# Mutating an antibody Fv against a bacterial thiamine biosynthesis protein

Target, a bacterial thiamine biosynthesis protein: MRAIVVNGRAMPIPGGGCVADLVEALGHTGKRIAVELNGDIVPRGRYRDVALNAGDHIEIVIAVGGG

Starting antibody Fv: VH: QVQLPESGPRLVKPSETLSLTCSVSGESISNYLKLWTWIRQHPGKGLEWIGNIYVVGVTEYSPSLKTRLTISIDTSKNQFYLRLNSATAADTAVYYCARVDLLDGEEELIHRGMDVWGQGTTVTVSS VL: DIVMTQSPLSLPVTPGEPASISCRSSQSLLNSNGNNLLDWYLQKPGQSPQLLIYLASNRASGVPDRFSGSGSGTYFTLKISRVEAEDVGVYYCMQSHQSPYTFGQGTKVEIK

The two are predicted to dock like this:
Amino acid sequence: MRAIVVNGRAMPIPGGGCVADLVEALGHTGKRIAVELNGDIVPRGRYRDVALNAGDHIEIVIAVGGG
Amino acid sequence: QVQLPESGPRLVKPSETLSLTCSVSGESISNYLKLWTWIRQHPGKGLEWIGNIYVVGVTEYSPSLKTRLTISIDTSKNQFYLRLNSATAADTAVYYCARVDLLDGEEELIHRGMDVWGQGTTVTVSS
Amino acid sequence: DIVMTQSPLSLPVTPGEPASISCRSSQSLLNSNGNNLLDWYLQKPGQSPQLLIYLASNRASGVPDRFSGSGSGTYFTLKISRVEAEDVGVYYCMQSHQSPYTFGQGTKVEIK
């Protein structure tokens, strides 16, 4: 199974193959998050436009209150 | 000792939904290097892969069953599930759940065999 | 879909003698990492299947060393160096190179 690295752990590339599909697969749709792909910030408006490739490194930070 | 007992109704009427639960004991289901799988075996026949689910919720389904099939996971209950809608007599089989050990290859998750199997549960679809 | 074809489908054996089962795939099972994504399973009478060999040649934990797997690409072999009575059952190869994952038809091994 082709994989990406999300927050330091391998996972399968979700169906659809873009950042939006990843956010949805992880249950983060609609949440306040920041997404970084291979060191570059992906703006929320571009999630549907940015493809994932095997071996891509993604960091996702979820906004948590008070913290 | 990891165990994967299957449970659910043993008799399903045609057109109803076949629903099974795999209860994982002896380890947490929430491990990104494990893959959770459903397999079935028709009477007197060989093994058929139904589908699988990764802990993160990504699924793969047999194309022949995809339109009727849902596999889901509940990490808080340490369980994963099979739902097969619109059952017919052709769905009569022994159903197994199984665990795959994955190797993290960074660009690929590598399937290293179904190393733990449930005992199997027989489901009959009949009037 | 990758078609898996086993030979023979029935294999009567004498205890103490070697046995060999072949599995052929309609497409190469070799991935970009150099791994052959091919498993072997044994289903003993009345039992769930059990993993014998993964990645074509690696014995699963607890599997006796009389079992060995070999092959690459499209042709694979499971060998039992000296068959024992507890080795009877149906042997299946399975590929995990490409979804849908597919099994061979099975090889029934029984004492003659």
């Amino acid at each position: 199974m082709r994989a990406i690295v999300v927050n330091g752990r391998a996972m399968p590339i979700p169906g659809g193959g873009c950042v939006a599909d990843l956010v949805e697969a992880l249950g983060h749709t609609g949440k306040r998050i920041a997404v970084e792909l291979n060191g570059d910030i992906v703006p929320r408006g571009r999630y549907r436009d940015v493809a994932l490739n095997a071996g891509d490194h993604i960091e996702i930070v979820i906004a948590v209150g008070g913290g | 000792q990891v165990q994967l007992p299957e449970s659910g109704p043993r008799l399903v009427k045609p057109s109803e939904t076949l629903s099974l639960t795999c209860s994982v004991s002896g380890e947490s289901i929430s491990n990104y290097l494990k893959l959770w799988t459903w397999i079935r075996q028709h009477p007197g026949k060989g093994l058929e892969w139904i589908g699988n689910i990764y802990v993160v919720g990504v699924t793969e389904y047999s194309p022949s069953l995809k339109t009727r099939l849902t596999i889901s996971i509940d990490t808080s209950k340490n369980q994963f599930y099979l739902r097969l809608n619109s059952a017919t007599a052709a769905d009569t089989a022994v159903y197994y759940c199984a665990r795959v050990d994955l190797l993290d290859g960074e660009e690929e998750l590598i399937h290293r065999g179904m190393d733990v199997w449930g005992q199997g549960t027989t489901v009959t679809v009949s009037s | 879909d990758i078609v898996m074809t086993q030979s023979p489908l029935s294999l009567p054996v004498t205890p103490g003698e070697p046995a060999s089962i072949s599995c052929r795939s309609s497409q190469s099972l070799l991935n970009s990492n150099g791994n052959n994504l091919l498993d072997w399973y044994l289903q003993k009478p009345g039992q769930s299947p059990q993993l014998l060999i993964y990645l074509a040649s690696n014995r699963a934990s607890g599997v006796p060393d009389r079992f060995s797997g070999s092959g690459s690409g499209t042709y694979f072999t499971l060998k039992i160096s000296r068959v024992e009575a507890e080795d009877v059952g149906v042997y299946y190869c399975m590929q995990s190179h490409q979804s849908p994952y597919t099994f061979g038809q099975g090889t029934k091994v029984e004492i003659k």

The site centered on the target's N-terminal strands, around M1 to A3 and R9 to P12, and took in loop residues P14, A54 and G55 and the helical L26. This largely nonpolar surface was met by all three VH CDRs, with CDR-H3 hydrogen bonding to its backbone.

Every structure and every change in binding here was computed, not measured. Each candidate was built on the best design so far, the parent, and compared with it. Binder residues carry a chain label, VH or VL, while unlabeled residues belong to the target. Numbering is sequential along each chain, with no antibody numbering scheme.

## VH V55F and G57N

Neither VH V55 nor VH G57, both in CDR-H2, had a lasting contact with the target. Mutating them together was a probable improvement, and this candidate became the parent.

The new residues made no lasting contact either, but VH L35 now reached M1 and VH Y54 reached M11. The pair may have adjusted the loop's shape, though their contributions could not be separated.

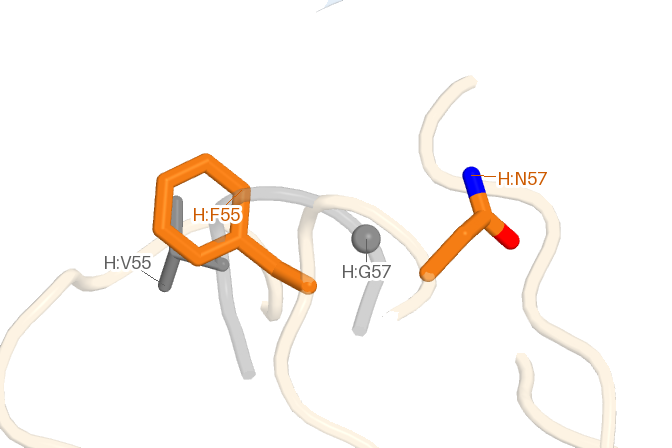
VH V55F and G57N, with old side chains in gray and new ones in orange; target residues, blue in the close-ups, are too distant to appear here. In every panel, a dashed line is a polar contact in that particular model; only those that persist from model to model count as bonds in the text.

## VH L35F

VH L35, in CDR-H1, rested against M1. Carrying phenylalanine there, the binder was predicted to bind less well, so leucine stayed.

The ring still touched M1, leaving no obvious explanation in the contacts. It may simply have fitted less comfortably.

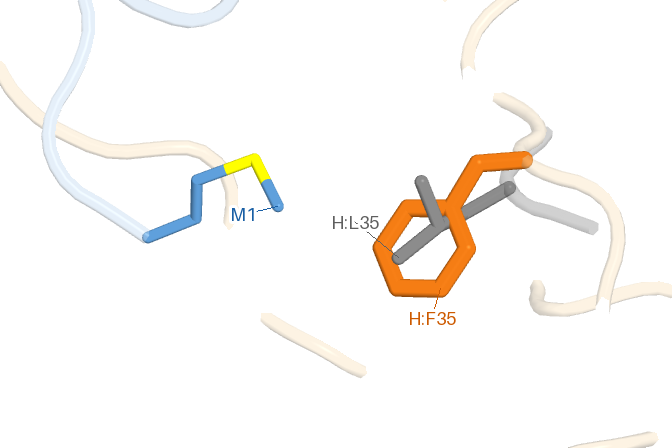
VH L35F beside target M1.

## VH D104T and L109F

In CDR-H3, VH D104 touched A10 and hydrogen bonded to its backbone. VH L109 lay against M1, A10, M11 and P12, sharing a backbone hydrogen bond with M1. The predicted effect of mutating both was strongly detrimental, and the pair was dropped.

No reliable binding pose emerged. Shortening the polar side chain or crowding the leucine's space could each have been responsible.

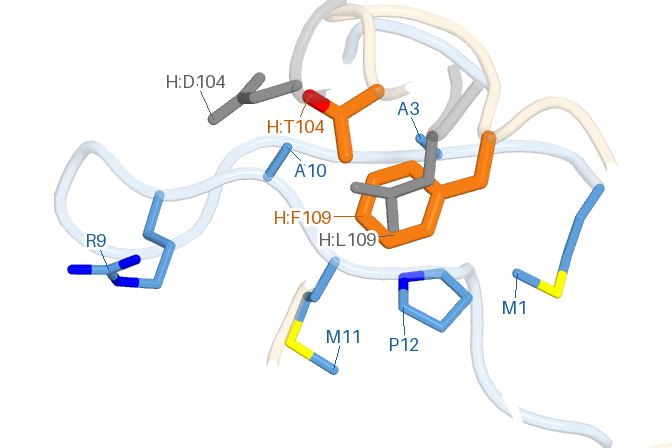
VH D104T and L109F with target M1, A3 and R9 to P12.

## VH V58T

VH V58, in CDR-H2, sat against P12 and P14. With threonine, predicted binding improved over the parent, and the mutation was kept.

VH T58 retained P12 and hydrogen bonded to the backbone of I13. Nearby, VH F55 took over L26 from VH V56, which gained P14 and a backbone hydrogen bond with G15. Threonine is shaped like valine but trades a methyl for a hydroxyl, which likely suited the exposed backbone beside these prolines.

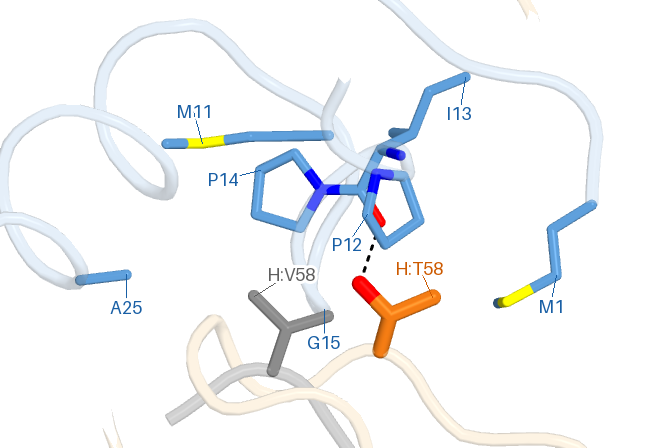
VH V58T along target M11 to G15.

## VH D104F and E107L

VH D104 still held A10, while VH E107, also in CDR-H3, touched G55 and paired backbone to backbone with A3. Together, the mutations were predicted to destabilize the complex severely, and they were discarded.

VH F104 touched A10 without the hydrogen bond, and VH L107 kept only the A3 pairing. VH Y32 and VH V56 gained M11, but VH L109 lost A10 and M11. The greasier loop may have seated poorly, though neither mutation could be blamed alone.

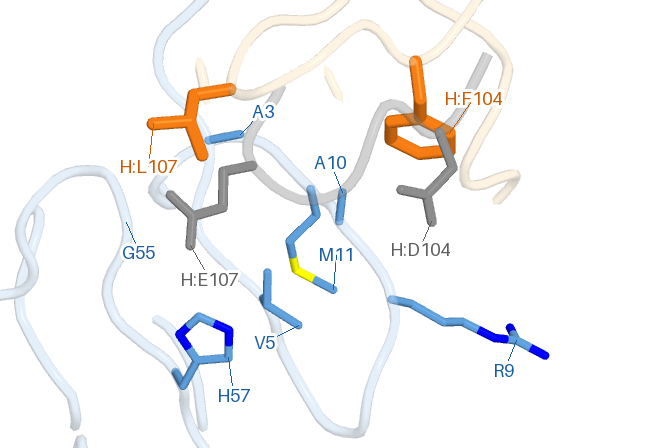
VH D104F and E107L near target A3, V5, A10 and G55.

## VH R112Q

VH R112, in CDR-H3, had no persistent target contact. Glutamine there was a probable impairment and was not kept.

It also stayed clear of the target, so the contacts did not explain the loss. Arginine may have supported the loop or balanced its acidic residues.

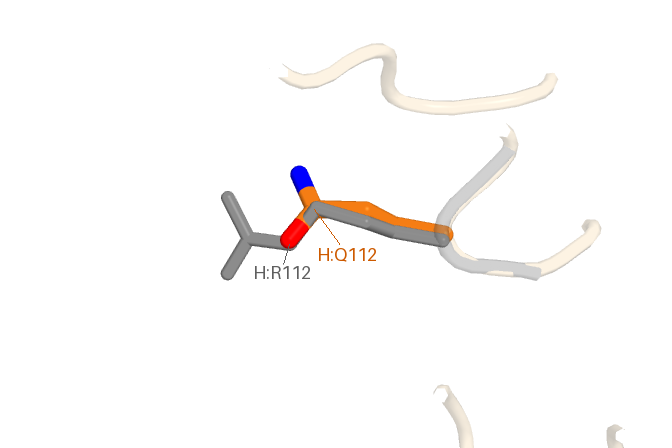
VH R112Q, with no target residue near enough to draw.

## VH Y54E and D104E

VH Y54, in CDR-H2, covered M11 and P12, and VH D104 bonded to A10. With glutamate at both positions, the binder was predicted to be far weaker, and the parent stood.

The model could not place it with confidence. A charge against methionine and proline is plausibly costly, but lengthening VH D104 could also have spoiled its hydrogen bond.

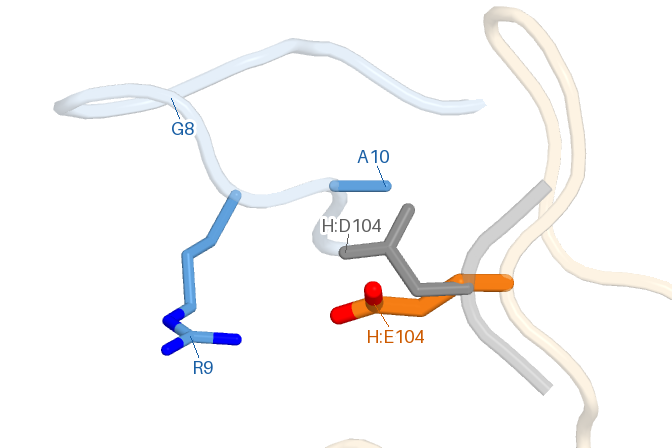
VH D104E beside target G8, R9 and A10.

## VH Y54H

This candidate changed only VH Y54, the ring over M11 and P12. The computed effect of histidine was favorable, and it joined the parent.

VH H54 kept P12, VH Y32 picked up M11, VH V56 gained P12, and VH L109 traded A10 for A3. The hydrogen bonds from VH N57 to G15 and from VH D104 to A10 disappeared. A smaller ring perhaps let its neighbors settle closer while preserving a flat face against the proline.

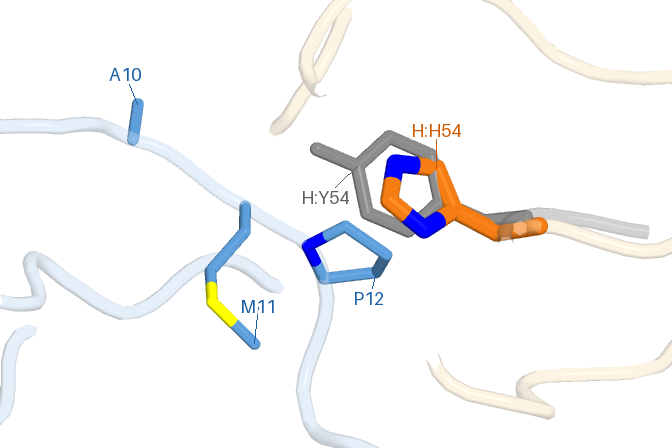
VH Y54H with target A10, M11 and P12.

## VH V56I

VH V56 touched M11, P12, P14 and A25, and its backbone bonded to G15. With isoleucine, predicted binding held steady, so valine remained.

VH I56 touched the same nonpolar residues, while the G15 bond shifted to VH N57. VH D104 regained its A10 bond and VH Y32 reached A10, but VH L109 lost A3. Either branched side chain seemed adequate for this patch.

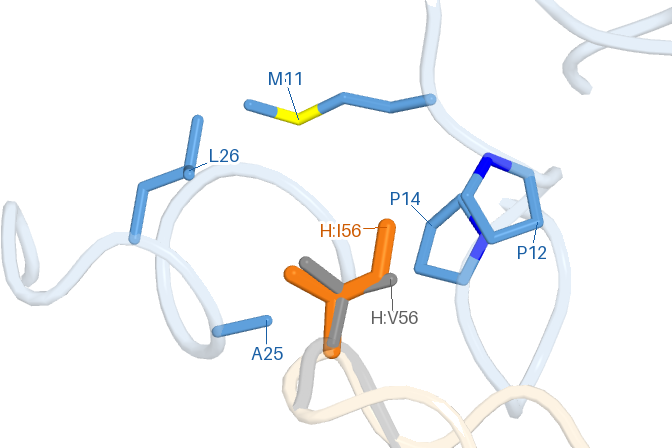
VH V56I among target M11, P12, P14, A25 and L26.

## VH Y32V and T58V

VH Y32, in CDR-H1, spanned R9, M11 and L26, while VH T58 touched P12 and bonded to I13. The double mutation was predicted to destabilize the complex greatly and was set aside.

VH V32 held only M11. VH V58 recovered P14 but lost the I13 bond, VH V56 lost P14 and G15, and VH L109 lost A3. Undoing the helpful threonine probably contributed, while the share due to VH Y32V remained unclear.

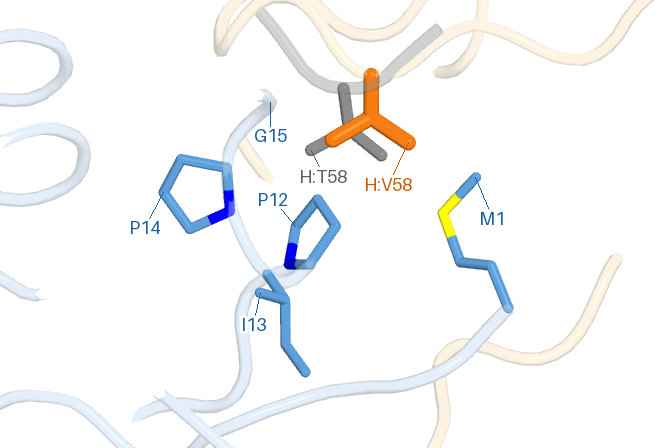
VH T58V beside target M1 and P12 to G15.

## VH N57L

VH N57 only grazed G15. Leucine in its place was a probable major impairment, and asparagine stayed.

No dependable pose was found. Glycine and asparagine, both compatible with a modelled complex here, readily adopt turn conformations that leucine disfavors, so the mutation may have distorted CDR-H2.

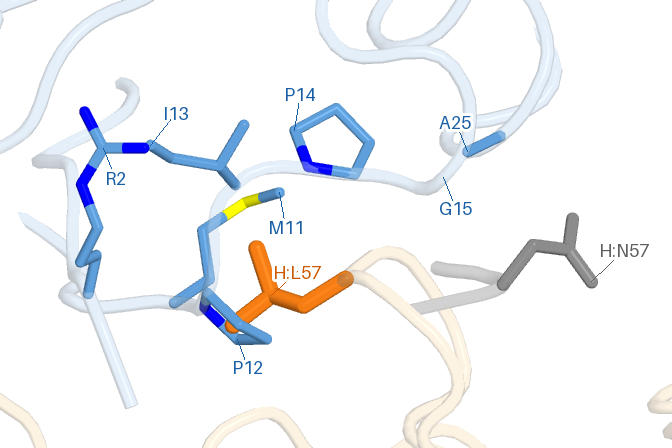
VH N57L, laid onto the parent's pose, near target M11 to G15 and A25.

## VH L35Y and T58L

VH L35 touched M1, and VH T58 contacted P12 and the I13 backbone. Carrying both mutations, the binder was expected to bind much more weakly, and neither was retained.

Its placement on the target was uncertain. An aromatic at VH 35 had already fared poorly, and leucine at VH 58 lacked the hydroxyl, so both were plausible causes.

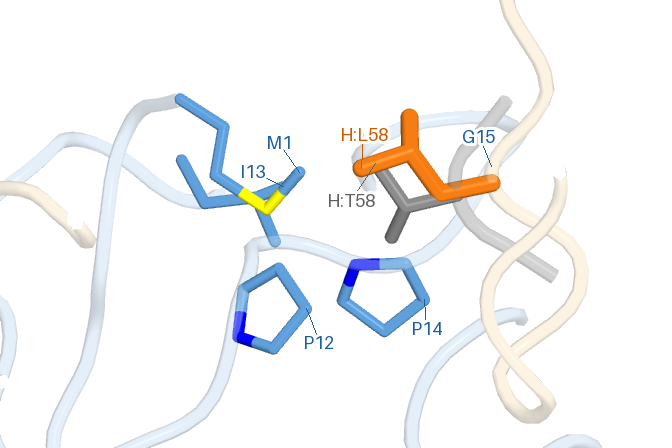
VH T58L with target M1 and P12 to G15.

## VH S30T

VH S30, in CDR-H1, made no sustained contact with the target. The effect of threonine on predicted binding was favorable, and it was carried forward.

VH T30 also stayed off the interface. However, VH D104 recovered its A10 bond, VH E107 reached H57, and VH L109 exchanged A3 for A10. Any benefit was presumably indirect, perhaps through loop positioning.

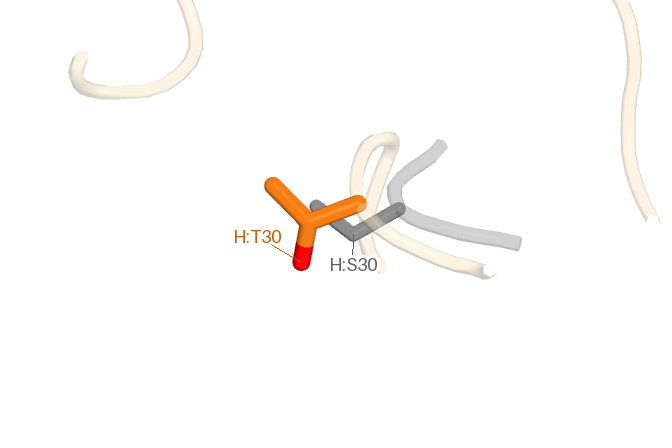
VH S30T, with no target residue close enough to show.

## VH F55T

VH F55 leaned on L26 in the target's helix. With threonine, computed binding deteriorated sharply, so phenylalanine stayed.

VH T55 no longer held the target. The bonds from VH V56 to G15 and VH D104 to A10 vanished, and new contacts elsewhere with M1, A3 and A54 apparently did not compensate. Like the original valine, threonine was probably too short to reach L26.

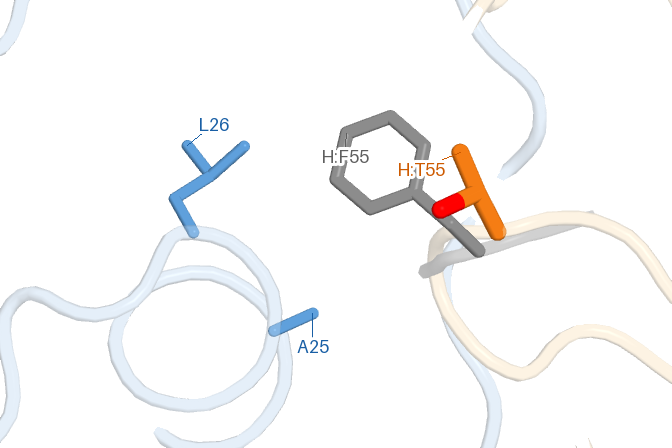
VH F55T near target A25 and L26.

## VH V56R and E60I

VH V56 nestled against P12, P14 and A25 and bonded to G15, while VH E60 had a contact with M1. This pair was predicted to destabilize the complex heavily and was rejected.

No trustworthy pose resulted. A long, charged arginine seemed ill suited to a patch that accepted valine and isoleucine, though VH E60I was never tested alone.

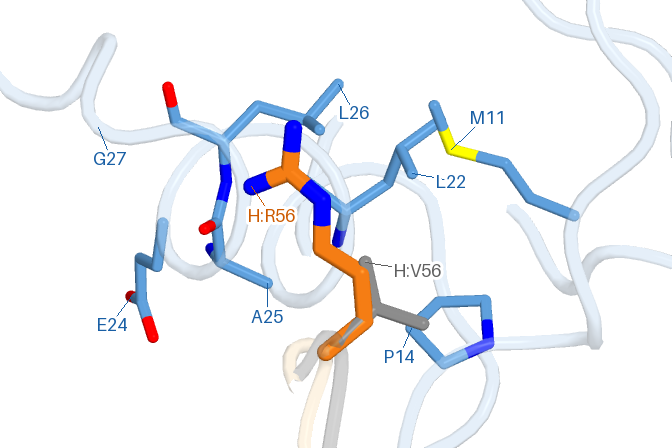
VH V56R, laid onto the parent's pose, near target M11, P14, A25 and L26.

## VH E107G

VH E107 touched G55 and H57, and its backbone paired with A3. Glycine was a probable wash, leaving the parent in place.

The A3 bond survived, suggesting that this position worked mainly through its backbone. VH V56 gained M11, while VH D104 lost its A10 bond and VH L109 lost contacts with M1 and A10.

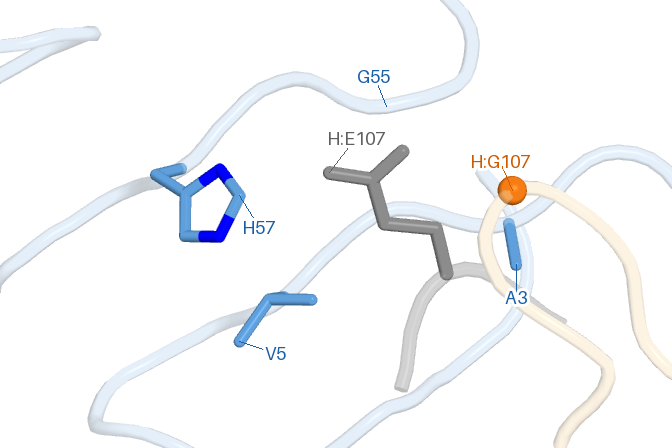
VH E107G with target A3, V5, G55 and H57.

## VH Y32S and D104F

VH Y32 covered R9, A10 and M11, and VH D104 touched A10 and bonded to its backbone. Carrying both mutations, the binder improved in predicted binding and became the parent.

VH S32 now supplied the hydrogen bond to A10 and touched M11, while VH F104 spread over A3, V5 and A10. Among other shifts, VH L109 traded side-chain contacts with M1 and A10 for A3, and VH T58 reached M1.

VH D104F had fared badly alongside VH E107L, with tyrosine still at VH 32. Here serine may have both made room for the ring and taken over aspartate's bonding role, although neither mutation was tested alone.

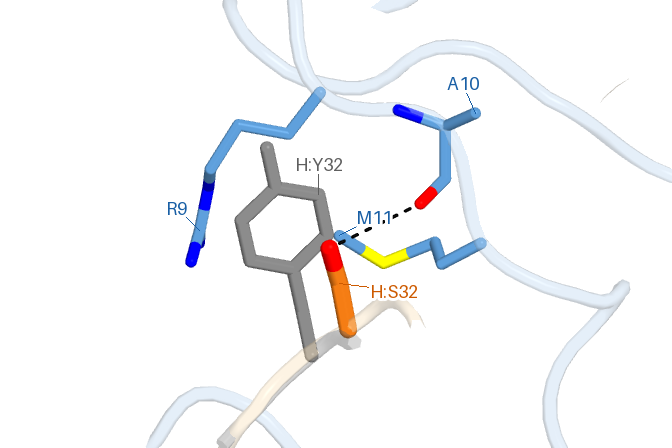
VH Y32S beside target R9, A10 and M11.

## VH E108L

VH E108, in CDR-H3, only brushed M1 and A3. The predicted effect of leucine was neutral, and glutamate remained.

VH L108 merely skimmed M1, R2 and A3, probably burying too little surface to matter.

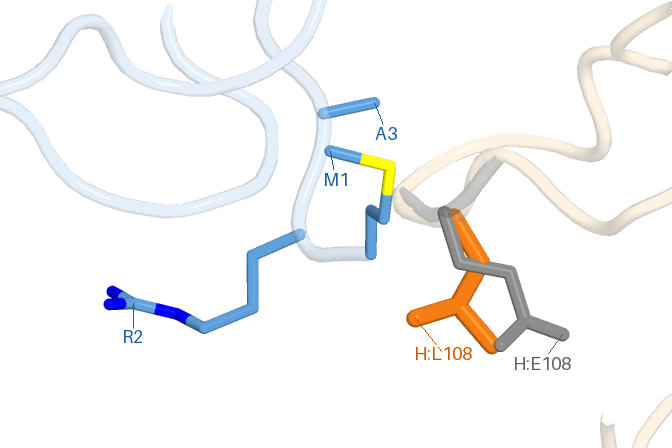
VH E108L near target M1, R2 and A3.

## The resulting design

The best design overall carried VH S30T, Y32S, Y54H, V55F, G57N, V58T and D104F, with VL unchanged. It was predicted to bind far better than the starting Fv, through a confidently modelled interface.

Final sequence: VH: QVQLPESGPRLVKPSETLSLTCSVSGESITNSLKLWTWIRQHPGKGLEWIGNIHFVNTTEYSPSLKTRLTISIDTSKNQFYLRLNSATAADTAVYYCARVDLLFGEEELIHRGMDVWGQGTTVTVSS VL: DIVMTQSPLSLPVTPGEPASISCRSSQSLLNSNGNNLLDWYLQKPGQSPQLLIYLASNRASGVPDRFSGSGSGTYFTLKISRVEAEDVGVYYCMQSHQSPYTFGQGTKVEIK

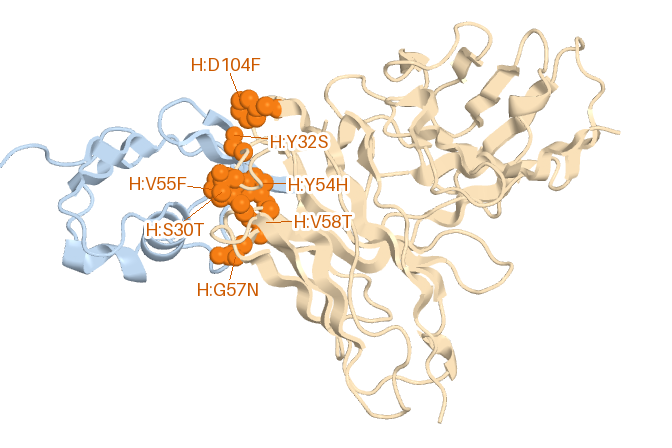
The final complex, with the target in pale blue, the binder in pale orange and the mutated side chains as orange spheres.

## What this target wants from a binder

The predictions favored nonpolar packing combined with hydrogen bonds to the target's backbone. In CDR-H2, that meant a compact ring at VH 54 against P12 and a large hydrophobic side chain at VH 55 against L26. Valine or isoleucine suited VH 56 beside P12, P14 and A25, and threonine at VH 58 supplied a hydroxyl for I13.

Along the strands, they favored leucine at VH 35 against M1, and serine at VH 32 bonding to A10 in combination with phenylalanine at VH 104 over A3, V5 and A10. VH 107 and VH L109 paired with the backbone of A3 and M1, with the leucine also covering A3, M11 and P12. The side chains at VH 107 and VH 108 seemed less important.

The predictions argued against phenylalanine at VH 35, a short side chain at VH 55, leucine for VH N57 and glutamine for VH R112. Charged residues at VH 54 or VH 56 and a bulkier VH 109 also looked risky, though they were tried only in pairs. Even positions with little or no target contact, such as VH T30, VH N57 and VH R112, mattered to predicted binding.